How does a small helical protein hold on to a surface where charged side chains, exposed backbone and hydrophobic groups lie side by side? Burying nonpolar surface is generally favorable, but each polar group that gives up water needs a new partner. This is the problem posed by a site on ribosome-binding factor A from the Parcubacteria group.

Target sequence: MNYRSERLTKVFEEELSRIIERELEFPGAIVTITSVQFSDKLEHANIGFSVFPSEKAEESLETLNENKFELRRTLAKKVTMKTMPQIDFKIDHGSENAAVVEKLLIDDNNK

Starting minibinder, 63 residues: SPDEDLSRAELIRLADKAIRLMDRISDDLKYGRYHGQSPEMLIRKARNYAEVLEMPEELMRQQ

A model of the two together, with the target as the first chain:
Amino acid sequence: MNYRSERLTKVFEEELSRIIERELEFPGAIVTITSVQFSDKLEHANIGFSVFPSEKAEESLETLNENKFELRRTLAKKVTMKTMPQIDFKIDHGSENAAVVEKLLIDDNNK
Amino acid sequence: SPDEDLSRAELIRLADKAIRLMDRISDDLKYGRYHGQSPEMLIRKARNYAEVLEMPEELMRQQ
């Protein structure tokens, strides 16, 4: 088992979620990070997120994209990586209800 | 509309998340842990989470 890769992903996701919650506002919405997927050499991080209510999803994506360089800069201060990946955000649509519920259960149960 | 199909369990979990976030903000205000934010920004965020909680049934149908 590769604990370093899994641990890095978890720390990255947790810190990014915390930074987003603290530094950004999403009026009328709750934004939840649902996935982090790194490219092979950690040059890119593909970040999935869900938005409640779903009508706020595009607006939330715009807010995230407008701030992604500052989010990356702040994240680099909190997570030790040789090269901090570029951050790319995508909306988690079709499975967002099931994915959000399953992720909350996993985090709550420490699976 | 995808939100029209949220189950009761999903709504409860969203509410629980919103409440936990509001509790964190309350603690940050109480202990002066602003993390580069103004007190007004923290209060605005807590109000946002409360407002989202207040619209569950209408959000089921529209949003």

All structures and binding outcomes here are computed predictions, and none comes from an experiment. Substitutions are always in the binder, and each mutant is built on, and compared with, the best design so far.

What happens with Lys45→Met in helix 2 and Gln63→Asp at the C-terminus?

Result: Predicted binding is reduced. Neither this mutant nor the starting design can be placed reliably on the target, so contacts offer no explanation. The starting design is retained.

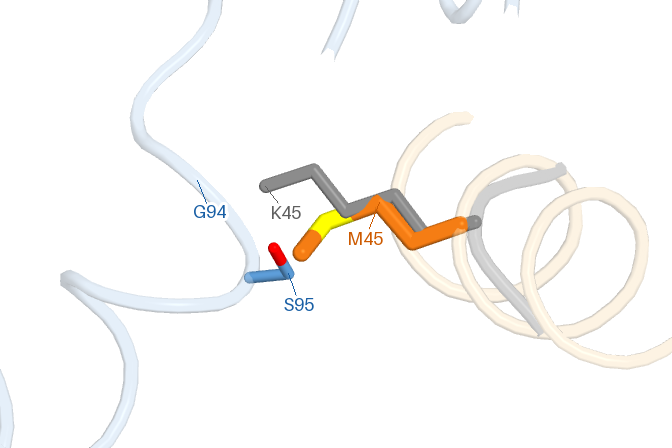
Lys45→Met with target Gly94 and Ser95, the old binder overlaid on the new pose; close-ups show the old side chain in gray, the new in orange and target residues in blue. In every panel, a dashed line is a polar contact in that particular model; a bond that most other predictions lack is treated as absent in the text.

What does Pro56→Val do in helix 2?

Result: Predicted affinity increases greatly. The binder now adopts a well-defined pose, with Val56 against target Phe52. Proline lacks the amide hydrogen that a helix uses for hydrogen bonding, so valine may steady the helix while giving the aromatic ring a nonpolar partner. Val56 is carried forward.

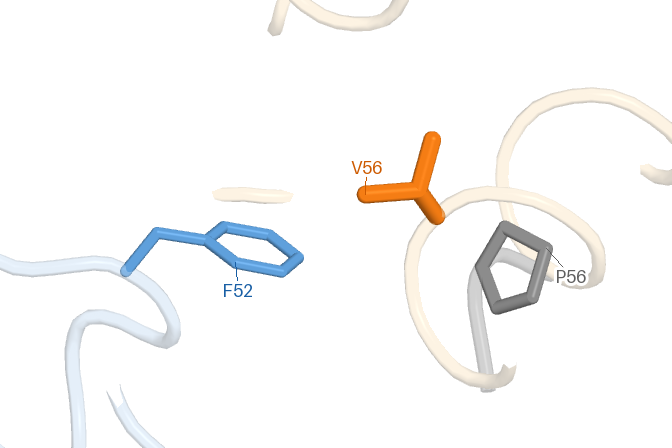
Pro56→Val with target Phe52.

How do Arg44→Lys and Lys45→Ile, neighbors in helix 2, fare together?

Result: The calculation strongly disfavors the pair, and it is dropped. Beforehand, both residues lie against target Glu25, Arg44 forms a salt bridge with it, and Lys45 hydrogen bonds to the backbone of target Glu21, Arg22 and Leu24. The mutant has no reliable pose. Lysine keeps arginine's charge but not its broad guanidinium group, and isoleucine's side chain cannot hydrogen bond, so either could be responsible.

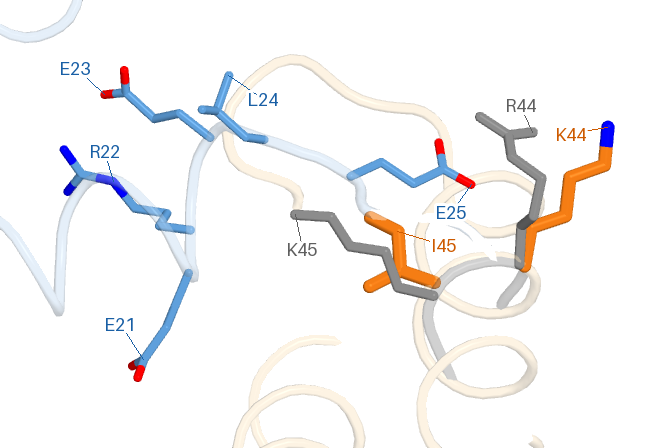
Arg44→Lys and Lys45→Ile overlaid on the earlier pose, with target Glu21 through Glu25.

What about Arg44→Gln with Val52→Ala, also in helix 2?

Result: Predicted affinity decreases sharply, and neither is kept. Gln44 loses the salt bridge and only grazes target Glu25. Where Val52 contacts target Ala29, Ile30 and Phe52, alanine reaches only Ile30, and binder Tyr49 loses its contact with that residue. Lost charge pairing and thinner packing probably outweigh the contacts gained elsewhere.

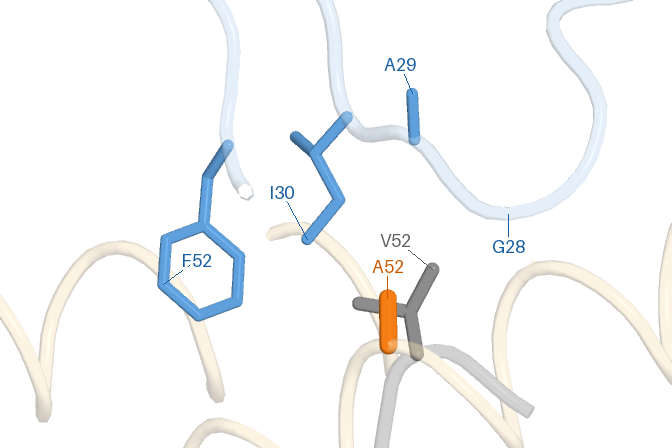
Val52→Ala with target Gly28, Ala29, Ile30 and Phe52.

What follows from Leu14→Asp in helix 1 and Met55→Gln in helix 2?

Result: Predicted binding is greatly reduced, and the mutant is set aside. Both positions still touch target Phe52, and position 55 still touches target Pro53. The likely difficulty is chemical: polar groups, especially a carboxylate, shed water against these nonpolar rings and get little in return.

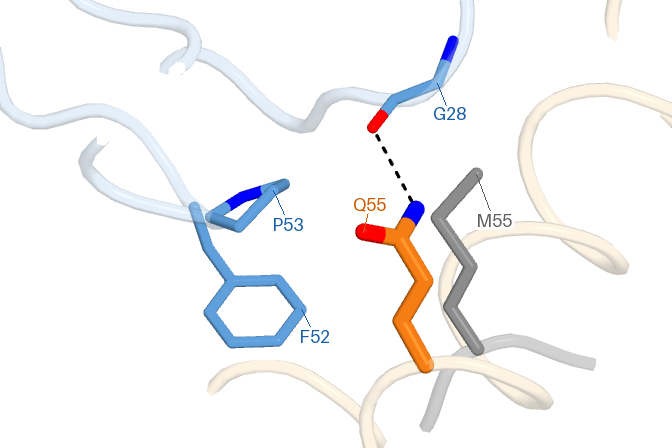
Met55→Gln with target Gly28, Phe52 and Pro53.

How does the design respond to Lys17→Gln in helix 1?

Result: Predicted binding is essentially unchanged, so Lys17 stays. Glutamine preserves the contact with target Ile30 and the hydrogen bond to target Thr32, but gives up the salt bridge to target Glu21 and the bond to the backbone of target Val31. These may be worth little, or new packing by binder Met41 and Met55 may compensate.

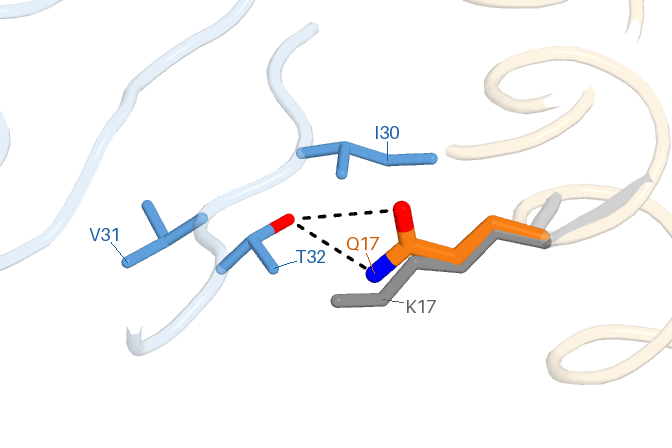
Lys17→Gln with target Ile30, Val31 and Thr32, the old binder overlaid on the new pose.

What comes of Arg24→Glu in helix 1 together with Met41→Lys in helix 2?

Result: Predicted binding is improved, and both are carried forward. The contacts do not readily explain why. A salt bridge to target Glu21 gives way to a close approach of like charges, while Lys41, like methionine, only brushes target Glu23 and Glu25. Lysine may suit that acidic neighborhood at a distance, and binder Met55 gains contact with target Gly28, but neither substitution can be credited alone.

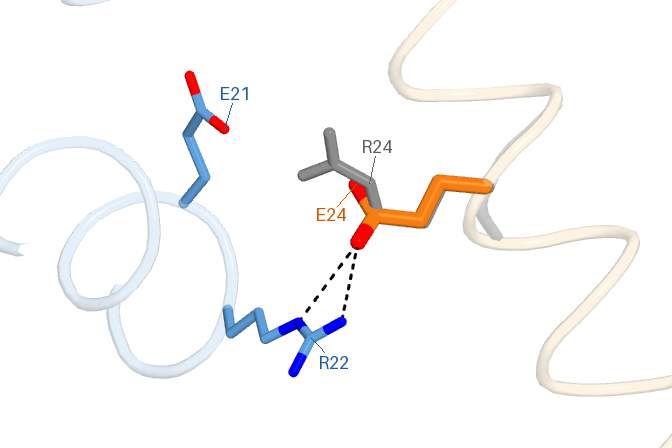
Arg24→Glu with target Glu21 and Arg22.

And what does Lys41→Arg do at that same helix 2 position?

Result: Predicted affinity stays about level, and Lys41 remains. Arginine turns a marginal contact into a salt bridge with target Glu25, while binder Met55 loses target Gly28. A surface salt bridge may barely repay the cost of desolvating and ordering its partners.

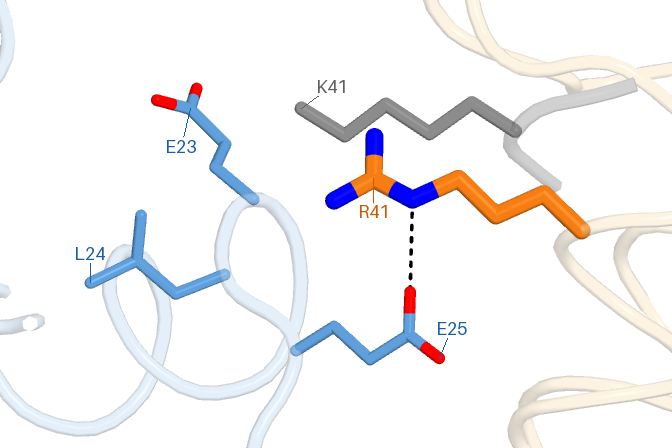
Lys41→Arg with target Glu23, Leu24 and Glu25.

What is the effect of Leu6→Arg in the N-terminal loop and Val52→Gln in helix 2?

Result: Predicted affinity decreases greatly, and both are discarded. Leu6 and Val52 each rest against target Phe52, with Val52 also touching target Ala29 and Ile30, whereas the mutant cannot be placed with confidence. Polar replacements plausibly disrupt this hydrophobic cluster.

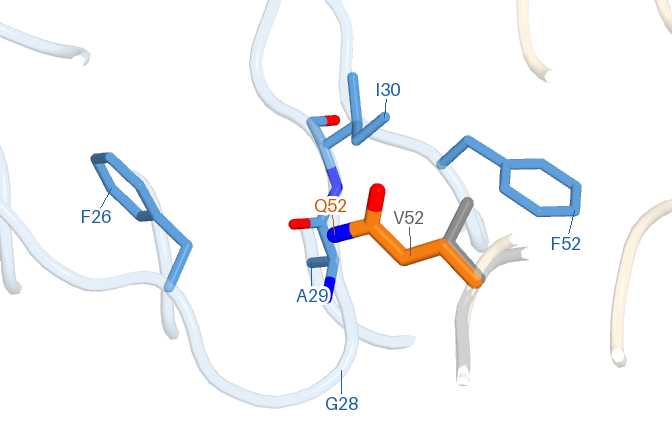
Val52→Gln overlaid on the earlier pose, with target Phe26, Gly28, Ala29, Ile30 and Phe52.

What if Val52→Gln comes with Leu14→Phe in helix 1?

Result: This mutant is strongly disfavored by the calculation and is not kept. Phe14 retains target Phe52 and adds target Ile30. Gln52 hydrogen bonds to the backbone of target Gly28 but leaves target Phe52, and binder Lys17 loses its bonds to target Val31 and Thr32. The larger side chains may distort a close fit.

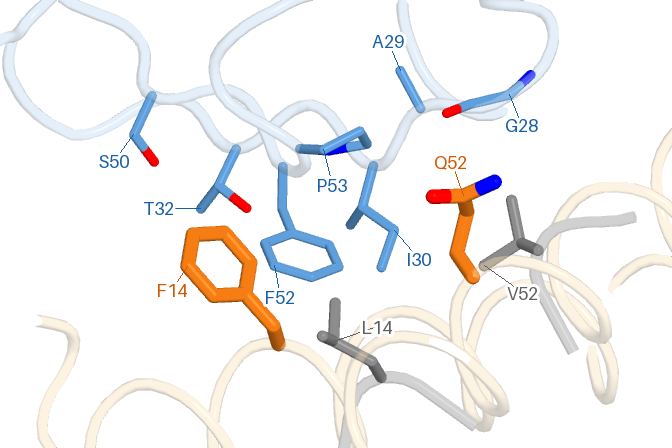
Val52→Gln and Leu14→Phe with target residues including Gly28, Ile30, Thr32 and Phe52.

How do Ser7→Pro in the N-terminal loop and Lys45→Met in helix 2 fare?

Result: Predicted affinity increases, making this the best design so far. Neither residue at position 7 has a lasting target contact, though proline may stiffen the loop. Met45 gives up lysine's bonds to the target backbone and lies against target Arg22 as well as Glu25. Binder Ile25 and Asp28 now engage target Arg22, by packing and a salt bridge respectively, and binder Glu24 no longer crowds target Glu21.

Lys45→Met also appears in the disfavored first mutant. Its value may depend on an established interface, or the accompanying substitutions may account for the difference.

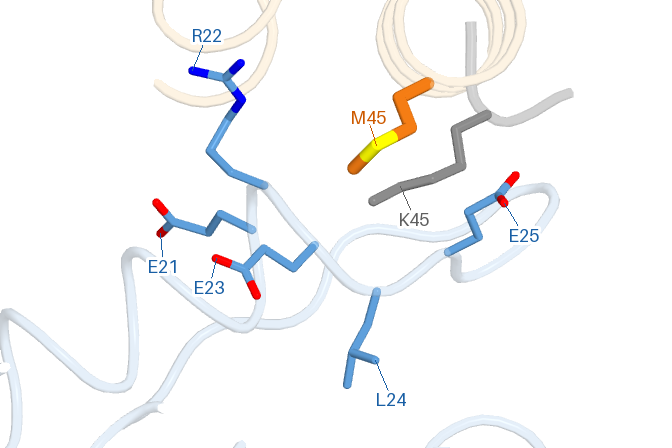
Lys45→Met with target Glu21 through Glu25.

What do Glu10→Leu and Leu21→Gln do in helix 1?

Result: The calculation disfavors them, and neither is retained. Position 10 only skims target Ser95 either way. Gln21 hydrogen bonds to target Glu21 where leucine packs against it, but binder Tyr49 loses its bond to that residue's backbone, and binder Ile25 leaves target Arg22. Leucine may help organize these neighboring contacts.

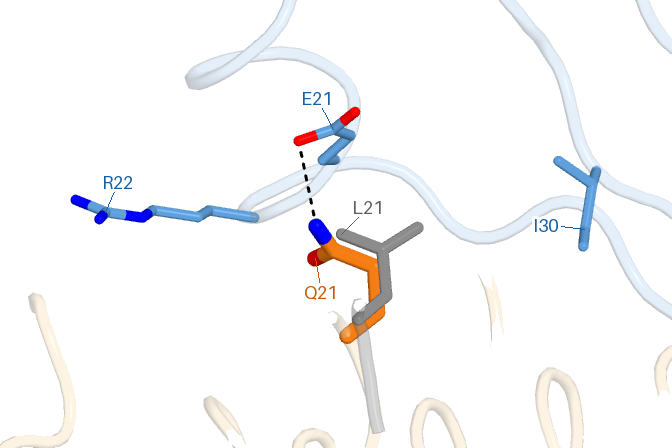
Leu21→Gln with target Glu21, Arg22 and Ile30.

What about Arg13→Lys and Asp28→Glu, both in helix 1?

Result: Predicted binding is reduced, so the pair is dropped. Lys13 loses a faint contact with target Thr32, and Glu28 fails to keep aspartate's salt bridge to target Arg22. Both charges are conserved, which suggests that side-chain length and shape matter here.

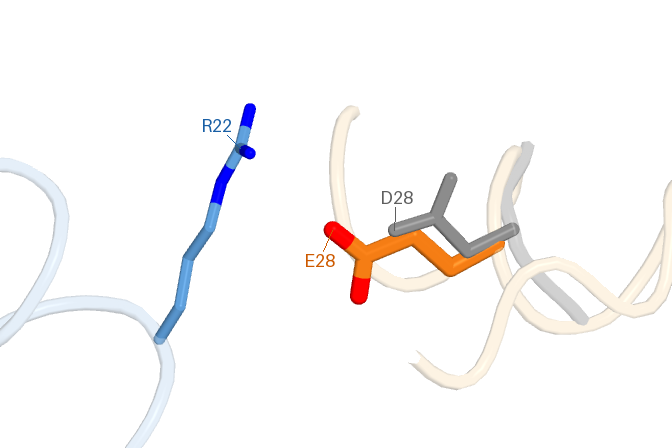
Asp28→Glu with target Arg22.

What happens with Val52→His alone in helix 2?

Result: There is a large decrease in predicted affinity, and Val52 stays. Histidine hydrogen bonds to the backbone of target Gly28 and Ala29 and still touches target Ile30, but loses target Phe52. Alanine and glutamine also lose that contact wherever a pose is available. This single substitution gives the clearest evidence that valine's compact, nonpolar fit matters more than added hydrogen bonds.

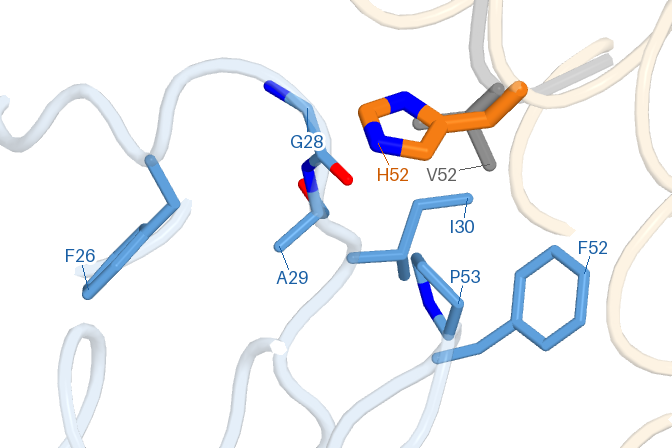
Val52→His with target residues including Gly28, Ala29, Ile30 and Phe52.

How does the design respond to Arg13→Glu and Leu14→Phe in helix 1?

Result: Predicted binding is much reduced, and neither is carried forward. Glu13 loses arginine's slight contact with target Thr32, while Phe14 still meets target Phe52. Despite new contacts elsewhere, binder Lys17 and Asn48 lose their bonds to the backbone of target Val31 and Phe26, respectively. Both Phe14 mutants disturb Lys17, hinting at excess bulk, although the charge reversal could also contribute.

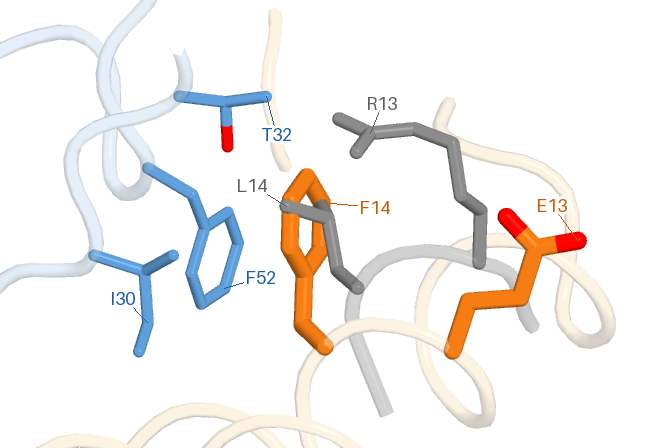
Leu14→Phe and Arg13→Glu with target Ile30, Thr32 and Phe52.

What does Leu14→Ala do by itself?

Result: The calculation strongly disfavors it, and Leu14 remains. Alanine still touches target Phe52, and binder Leu11 joins it, yet binder Ile25 and Asp28 both lose target Arg22. Leucine's volume may therefore both cover the ring and set the position of helix 1.

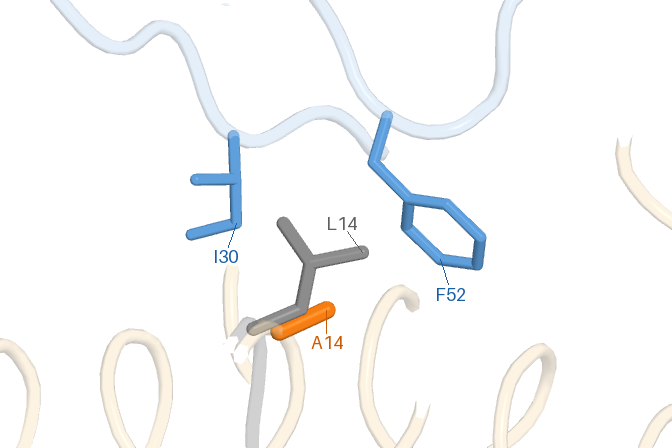
Leu14→Ala with target Ile30 and Phe52.

The best design overall carries Ser7→Pro, Arg24→Glu, Met41→Lys, Lys45→Met and Pro56→Val. Its predicted binding is greatly improved over the start, and its interface is modelled with confidence.

Final sequence: SPDEDLPRAELIRLADKAIRLMDEISDDLKYGRYHGQSPEKLIRMARNYAEVLEMVEELMRQQ

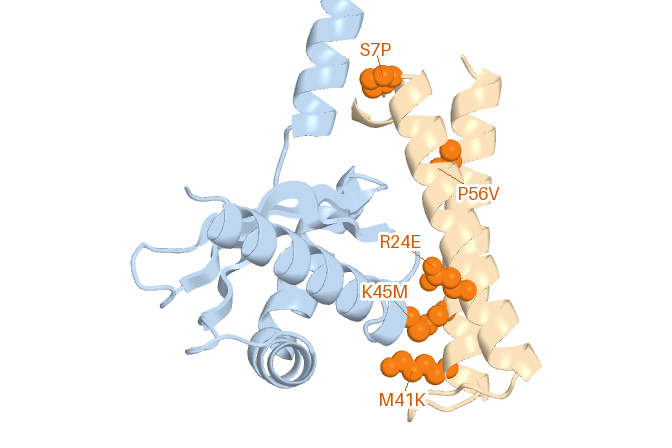
The whole final complex, with the target in pale blue, the binder in pale orange and side chains that differ from the start as orange spheres.

What, then, does this target want? Above all, the predictions favor nonpolar side chains around target Phe52, supplied by binder Leu6, Leu14, Val52, Met55, Val56 and Leu59. Single substitutions give the firmest support to leucine at position 14 and valine at positions 52 and 56.

Beside this cluster, the favored design offers complementary charges: binder Arg44 to target Glu25, binder Lys17 and Arg20 to target Glu21, and binder Glu24 and Asp28 to target Arg22, although glutamine does about as well at position 17. Binder Ile25 and Met45 also lie against target Arg22, while binder Asn48 and Tyr49 hydrogen bond to the target backbone.

The predictions argue against proline at position 56 and against shrinking, enlarging or adding polarity to positions 14 and 52, though some of that evidence comes from paired substitutions. They do not favor trading well-fitted hydrophobic packing for an extra hydrogen bond or salt bridge.